Substitutions in a nanobody against a Tobe domain protein

The starting design is a nanobody (VHH) modelled against a Tobe domain protein from Bacteroidota, whose sequence here may be just one domain.

Target sequence: MNILTGKITAIEVSGSLSLVTAVAEDVVLKSIVIETPETASYLQEGRPVKLLFKETEVIIGVGNLSNISLQNRIAGTVSSIEKGSLISRLVINTRLGEIVSVITTRAVEQLNIDINAEVKAMIKTNEMMLSE

Starting nanobody: QVQLQESGGGLVQAGGSLRLSCAASGNIVRDNNMGWYRQAPGKERELVAGINVLGKTKYADSVKGRFTISRDNAKNTVYLQMNSLKPEDTAVYYCAVIESIASTSLLDVDYWGQGTQVTVSS

A model of the two together, with the target as the first chain:
Amino acid sequence: MNILTGKITAIEVSGSLSLVTAVAEDVVLKSIVIETPETASYLQEGRPVKLLFKETEVIIGVGNLSNISLQNRIAGTVSSIEKGSLISRLVINTRLGEIVSVITTRAVEQLNIDINAEVKAMIKTNEMMLSE
Amino acid sequence: QVQLQESGGGLVQAGGSLRLSCAASGNIVRDNNMGWYRQAPGKERELVAGINVLGKTKYADSVKGRFTISRDNAKNTVYLQMNSLKPEDTAVYYCAVIESIASTSLLDVDYWGQGTQVTVSS
């Protein structure tokens, strides 16, 4: 489980959904939750919040990423690769700390990812969780 | 698709001023950190100015005190006011959505605009 610390800066509500914008350091991160400020008291601008996401939900991007719908993007460099037969575990050094990604070994090979590779760690807004 | 449209470039004499604008679709400017970059002929693209969602700004040393970045969230537009222009400021200027104003790395850029030419004659 990856955990970042941030602060809520915006909340957009539509029905039972909220698009929550938070800032970790000065990096903008977004989460869609099935909660509203009326149903969850922690959903307030200025509130400190933890941003949590599974290692298996971190997508690794290389190169031109301008035509991809993923909104959470954190630039970093690969510091370690634990390569299994099917699954590989990558540690990415970012300005927000270490982020762990678990992807297929085939993806590591197809993208030519090695130690010190420059990558983006990317997370879907619905796979970003919030906690007090 | 994110669209960033720069305007306000042109030819100006040294010592003059220009104001660049970058209009974006949706709430892009309100919700993101924004930057202005420039690329002079034969040189690498470089950060000129950035503004984060909290209103904090950063400037390249070469433009500090002469250039001012600002945003208008209601118009979803970011501006670059360029005063006391020098021939060395001649470049294509690009608006960008960026991850952080603390880094000058081009890896931090998520989306680029089309660019607008600024030419400063001596």

Residues are numbered sequentially along each chain, with no antibody scheme. The nanobody's CDR1 and CDR2 loops sit near target Asp26 and Val28, while CDR3 runs from Asp26 and Arg95 across Ala75 and Lys120 to Arg73 and Ser66. All structures and binding outcomes here are computed, and none comes from experiment. Each trial makes one substitution in the baseline, the best design up to that point.

Glu99 in CDR3 rests against target Ile74 and Ala75, hydrogen bonds to the Ala75 backbone and forms a salt bridge with Lys120. True or false: E99R would boost predicted affinity? False; it goes down. The variant cannot be placed reliably on the target, so its contacts are unknown. Reversing the charge beside target Lys120 and Arg73 probably turns attraction into repulsion.

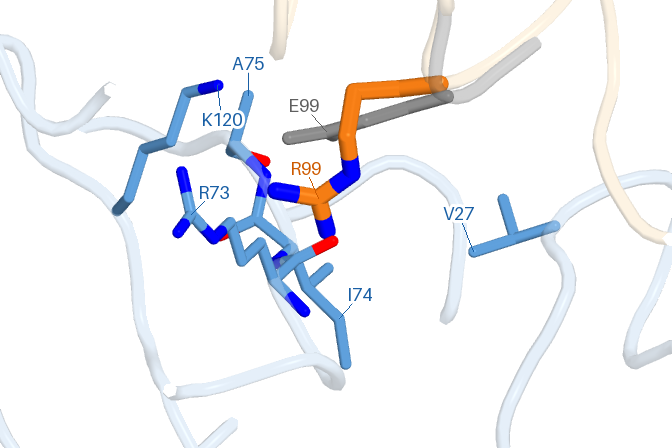
E99R laid onto the earlier design's pose near Arg73, Ile74, Ala75 and Lys120, with the old side chain gray, the new one orange and target residues blue. Each close-up shows one of several predicted models, with close polar atoms joined by dashes; only those that persist from model to model count as bonds in the text.

Ala102 in CDR3 only grazes target Asp26 and Arg95. Which better describes the A102Y variant, a stronger or a weaker predicted binder than the baseline? A weaker one. Tyrosine lies against both residues, and new contacts appear elsewhere, including a salt bridge from binder Asp108 to target Lys120. However, binder Glu99 loses its hold on target Ile74 and the Ala75 backbone, and binder Ser100 no longer rests on Arg95. The ring may fit only by displacing its own loop.

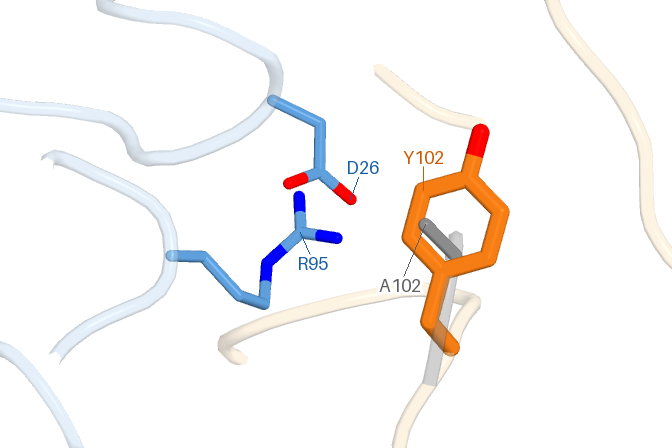
A102Y beside target Asp26 and Arg95.

Leu54 in CDR2 brushes target Thr9. If L54M is introduced, does predicted binding go down? No, it holds about steady, and the baseline is unchanged. Methionine makes no lasting contact, though binder Glu99 now leans on target Arg73. Exchanging similar hydrophobic side chains at the rim probably changes too little to matter.

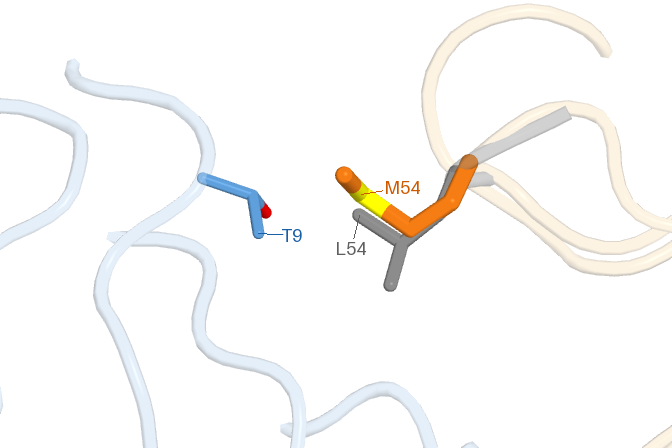
L54M near target Thr9.

Tyr111 in CDR3 lies against target Ser66 and hydrogen bonds to Arg73. Would Y111W make a stronger or a weaker candidate? Weaker, the prediction suggests. Tryptophan hydrogen bonds to the Ser66 backbone but gives up both original contacts, while binder Glu99 trades its salt bridge with target Lys120 for contact with Val27. Tyrosine's hydroxyl can accept a hydrogen bond from arginine, which the indole nitrogen cannot, and that may explain the preference.

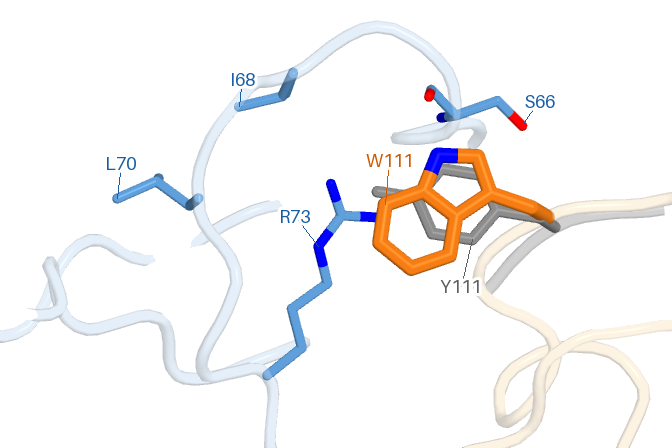
Y111W among target Ser66, Ile68, Leu70 and Arg73.

Asn33 in CDR1 hydrogen bonds to the backbone of target Asp26. Does N33P show enhanced affinity over the baseline? No, predicted affinity is greatly diminished, and the modelled complex is too uncertain to interpret. Proline has no side-chain amide to make that bond, and its ring may also distort the nanobody's backbone.

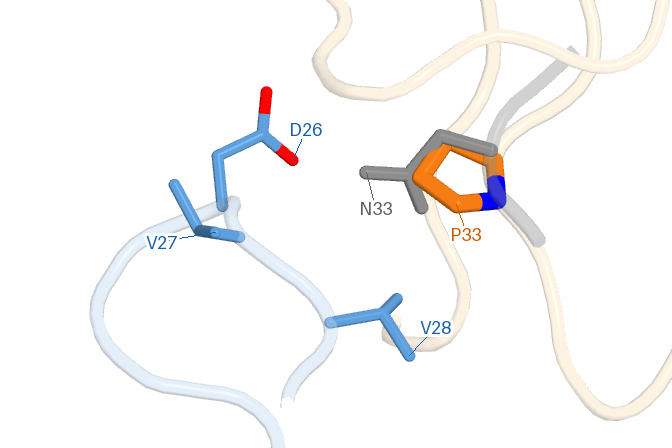
N33P next to target Asp26, Val27 and Val28.

Asn52 in CDR2 sits against target Asp26. True or false: N52D would raise predicted affinity? False; it falls. The new aspartate keeps only a faint contact with Asp26. Its shape is almost that of asparagine, so repulsion between neighboring negative charges is the likely cause.

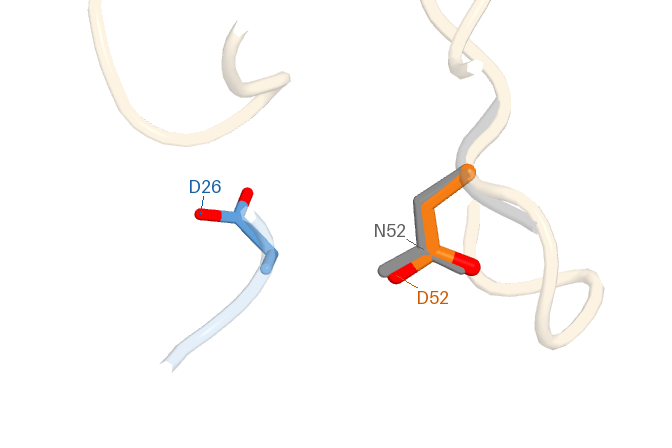
N52D facing target Asp26.

Arg30 in CDR1 forms a salt bridge with target Glu12. Is R30H predicted to bind more strongly or more weakly than the baseline? More strongly, and it becomes the new baseline. Histidine has no persistent target contact, while binder Leu107 now settles against target Lys120. These contacts do not readily explain the gain, but the salt bridge seems dispensable, as exposed ones often are.

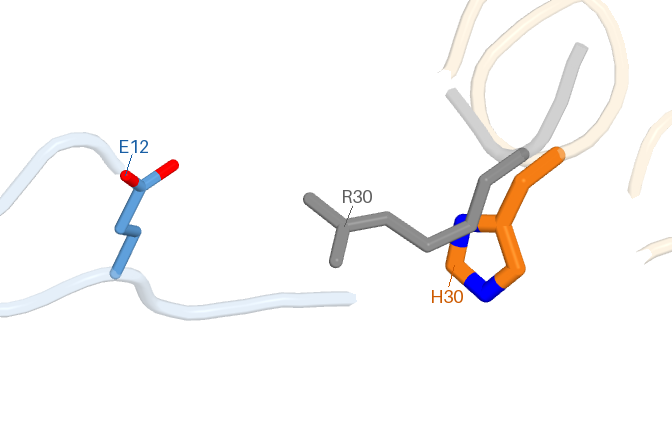
R30H near target Glu12.

Asp110 in CDR3 forms a salt bridge with target Lys120. With D110Y added to the R30H baseline, does predicted binding go down? Yes, it drops sharply, and no dependable arrangement of the complex emerges. Tyrosine removes a negative charge from beside target Lys120 and Arg73 and adds considerable bulk. Either change could be responsible.

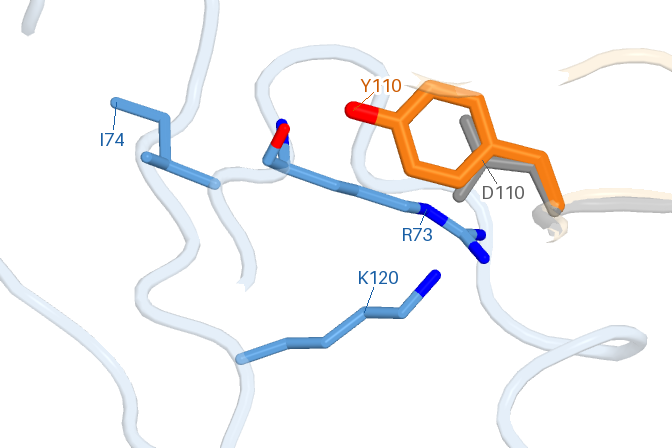
D110Y laid onto the earlier design's pose near target Arg73, Ile74 and Lys120.

Ser103 in CDR3 makes glancing contact with target Arg95. Would S103F be a stronger or a weaker candidate for binding? Much weaker, by prediction. Phenylalanine does lie against Arg95, a pairing that is often favorable, so the contacts leave the loss unexplained. As at position 102, this stretch of loop may need a small residue to keep its shape.

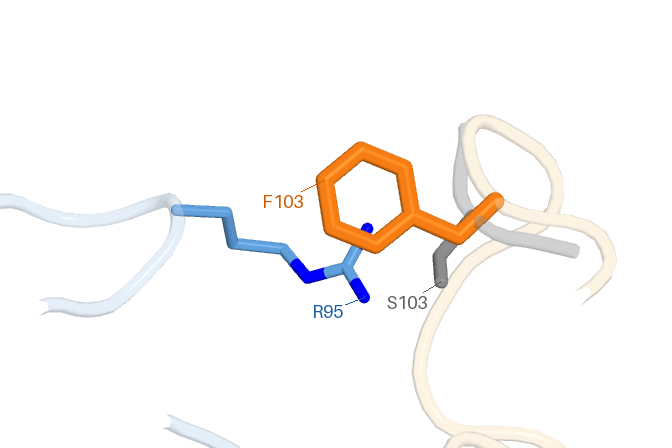
S103F beside target Arg95.

Asp108 in CDR3 lightly touches target Ala75 and Lys120. Does D108A show enhanced predicted affinity over the baseline? Yes, and it is carried forward alongside R30H. Alanine just brushes Ala75, while binder Glu99 gains contact with target Val27 and loses its salt bridge to Lys120. One possible reason is that Asp108 pays to shed water without forming a firm ion pair in return. Removing it may also ease repulsion among the loop's acidic residues.

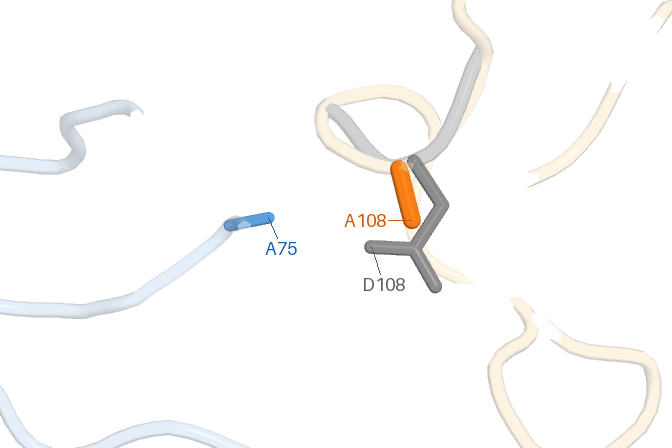
D108A near target Ala75.

Asn33 in CDR1 still hydrogen bonds to the target's Asp26 backbone in this baseline. True or false: N33F would strengthen predicted binding? False; it weakens greatly, and the variant's position on the target is unresolved. Phenylalanine and proline differ widely in shape, yet neither side chain can hydrogen bond. That points to the lost bond as a shared cause, although poor fit could contribute to both.

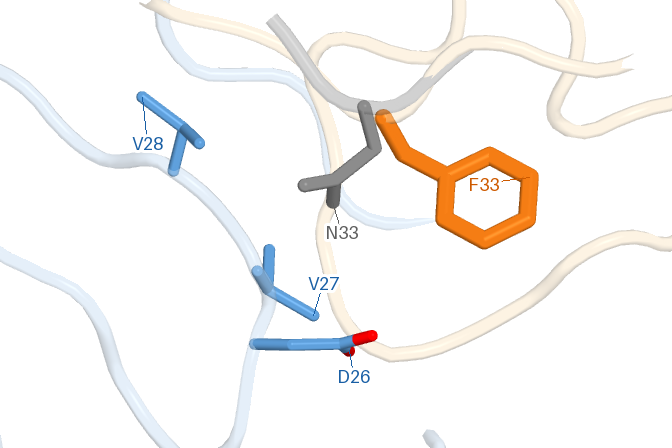
N33F laid onto the earlier design's pose near target Asp26, Val27 and Val28.

Asp31 in CDR1, paired with target Lys30 in the starting design, now only skims target Val28. Which better describes D31N, a stronger or a weaker predicted binder? A weaker one. Asparagine makes marginal contact with Val28 and Lys30. No established bond is lost, but the aspartate's charge may attract Lys30 even without a steady salt bridge.

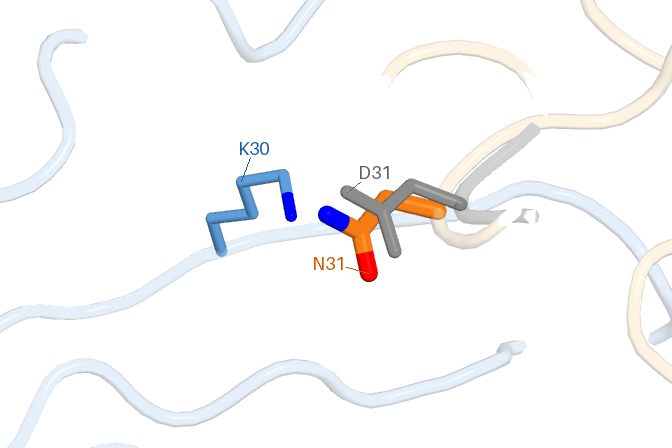
D31N near target Lys30.

Leu107 in CDR3 rests on target Ala75, Glu118 and Lys120, and its backbone hydrogen bonds to Lys120. If L107S is introduced, does predicted binding drop? No, it stays about level, and the baseline keeps leucine. Serine touches and hydrogen bonds to Glu118, while leucine's other contacts disappear and binder Glu99 leaves target Ile74. The polar bond may offset those losses, suggesting that leucine makes only modest use of this surface.

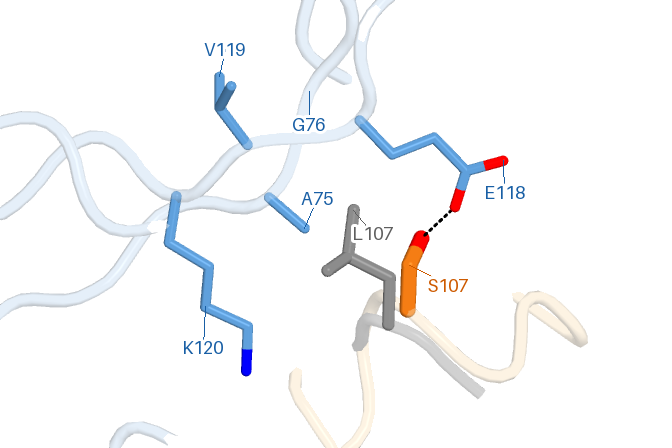
L107S among target Ala75, Gly76, Glu118, Val119 and Lys120.

Val109 in CDR3 hydrogen bonds through its backbone to target Lys120. Would V109Y be a stronger or a weaker candidate? Far weaker, according to the prediction. The backbone bond survives and binder Asp110 gains a salt bridge with target Arg73, but binder Leu107 comes away from target Ala75. The ring itself finds no target partner. So large a loss is hard to explain from these contacts, though valine may help support the loop's conformation.

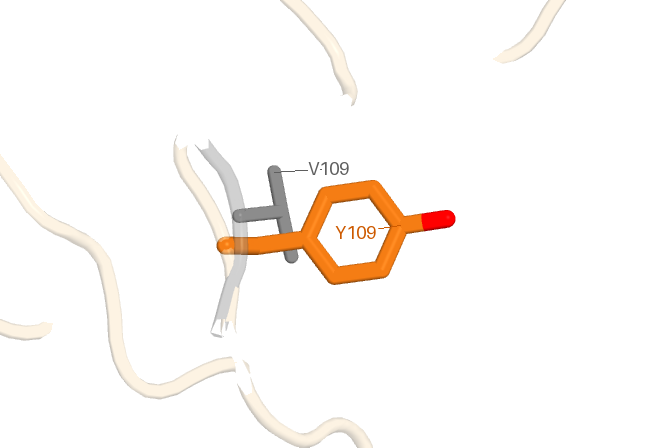
V109Y, with no target residue close enough to be drawn.

Leu54 in CDR2 now lies at the edge of target Val23 and Glu25. Does L54H show enhanced affinity over the baseline? No, predicted affinity is diminished. Histidine only grazes target Thr9 and Val23. Elsewhere, binder Asp31 regains its salt bridge with target Lys30, and binder Glu99 and Ser100 gain contact with Arg95 and Asp26, respectively. Against that, binder Asn52 leaves Asp26, Glu99 leaves Ile74, and Ser100 loses its hydrogen bond to Arg95. Since methionine is tolerated here, a polar ring may suit this rim less well than a flexible hydrophobic chain.

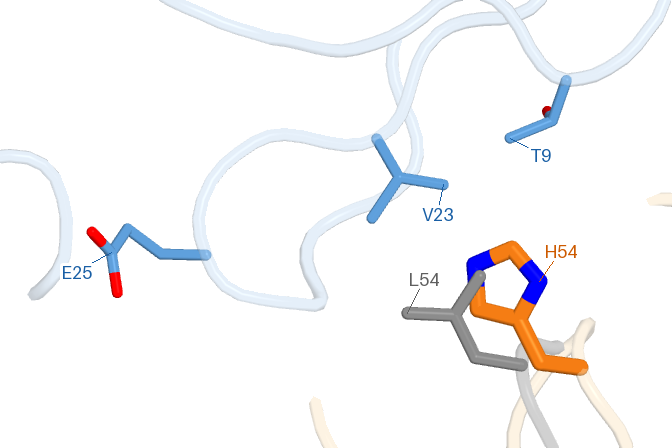
L54H near target Thr9, Val23 and Glu25.

Leu107 in CDR3 still contacts target Ala75, Glu118 and Lys120, with its backbone bonded to Lys120. True or false: L107W would boost predicted affinity? True, it goes up, and the substitution is kept. Tryptophan preserves those contacts, extends to target Val62, Gly63 and Val119, and hydrogen bonds to the Val119 backbone. Binder Glu99 loses contact with target Ile74, and binder Ser100 its bond to Arg95. The indole probably wins by covering surface that neither leucine nor serine reaches while also supplying a hydrogen bond donor.

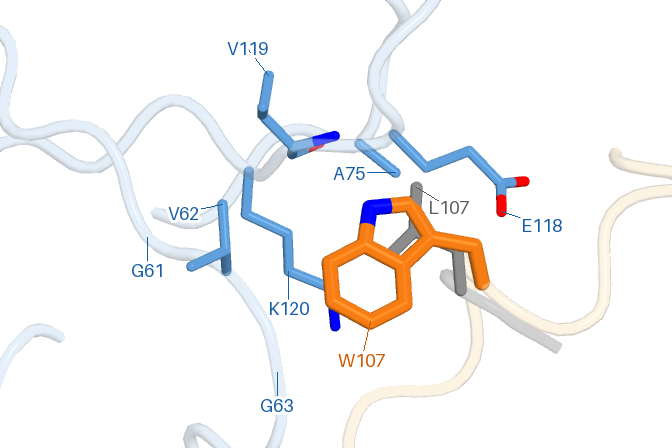
L107W among target Val62, Gly63, Ala75, Glu118, Val119 and Lys120.

The best design overall combines R30H, D108A and L107W. It is predicted to bind far better than the starting nanobody, and its interface is modelled with confidence.

Final nanobody: QVQLQESGGGLVQAGGSLRLSCAASGNIVHDNNMGWYRQAPGKERELVAGINVLGKTKYADSVKGRFTISRDNAKNTVYLQMNSLKPEDTAVYYCAVIESIASTSLWAVDYWGQGTQVTVSS

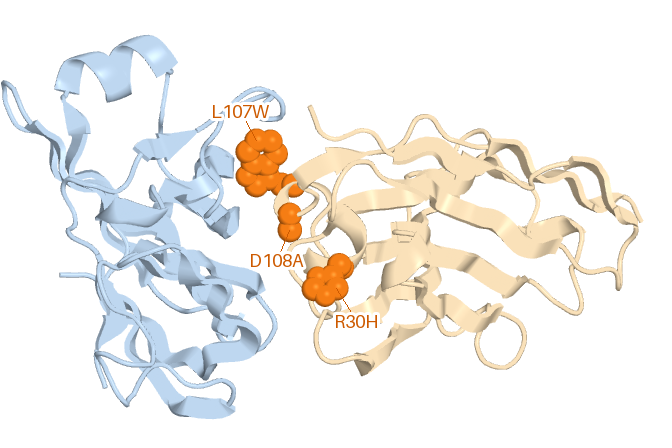
The whole final complex, with the target pale blue, the binder pale orange and side chains that differ from the start as orange spheres.

What does this target want from a binder? Around target Asp26, the predictions favor neutral hydrogen-bonding partners: binder Asn33, Asn52 and Ser100, helped by the Ile101 backbone, with Val53 resting on target Val28. Along the target's positively charged patch, they favor acidic residues at binder positions 99 and 110, which bond to the Ala75 backbone and Lys120, respectively, and tyrosine at 111 for Arg73. At binder position 107, they favor tryptophan, spanning from target Val62 to Lys120. Alanine is preferred to aspartate at binder position 108, histidine to arginine at 30, and aspartate to asparagine at 31, while leucine or methionine suits 54.

The predictions argue against proline or phenylalanine at binder position 33, a negative charge at 52, a positive charge at 99, and the aromatic replacements tried at 54, 102, 103, 109, 110 and 111. Extra contact alone does not ensure better predicted binding: added bulk pays here only where it reaches new target surface and also forms a hydrogen bond.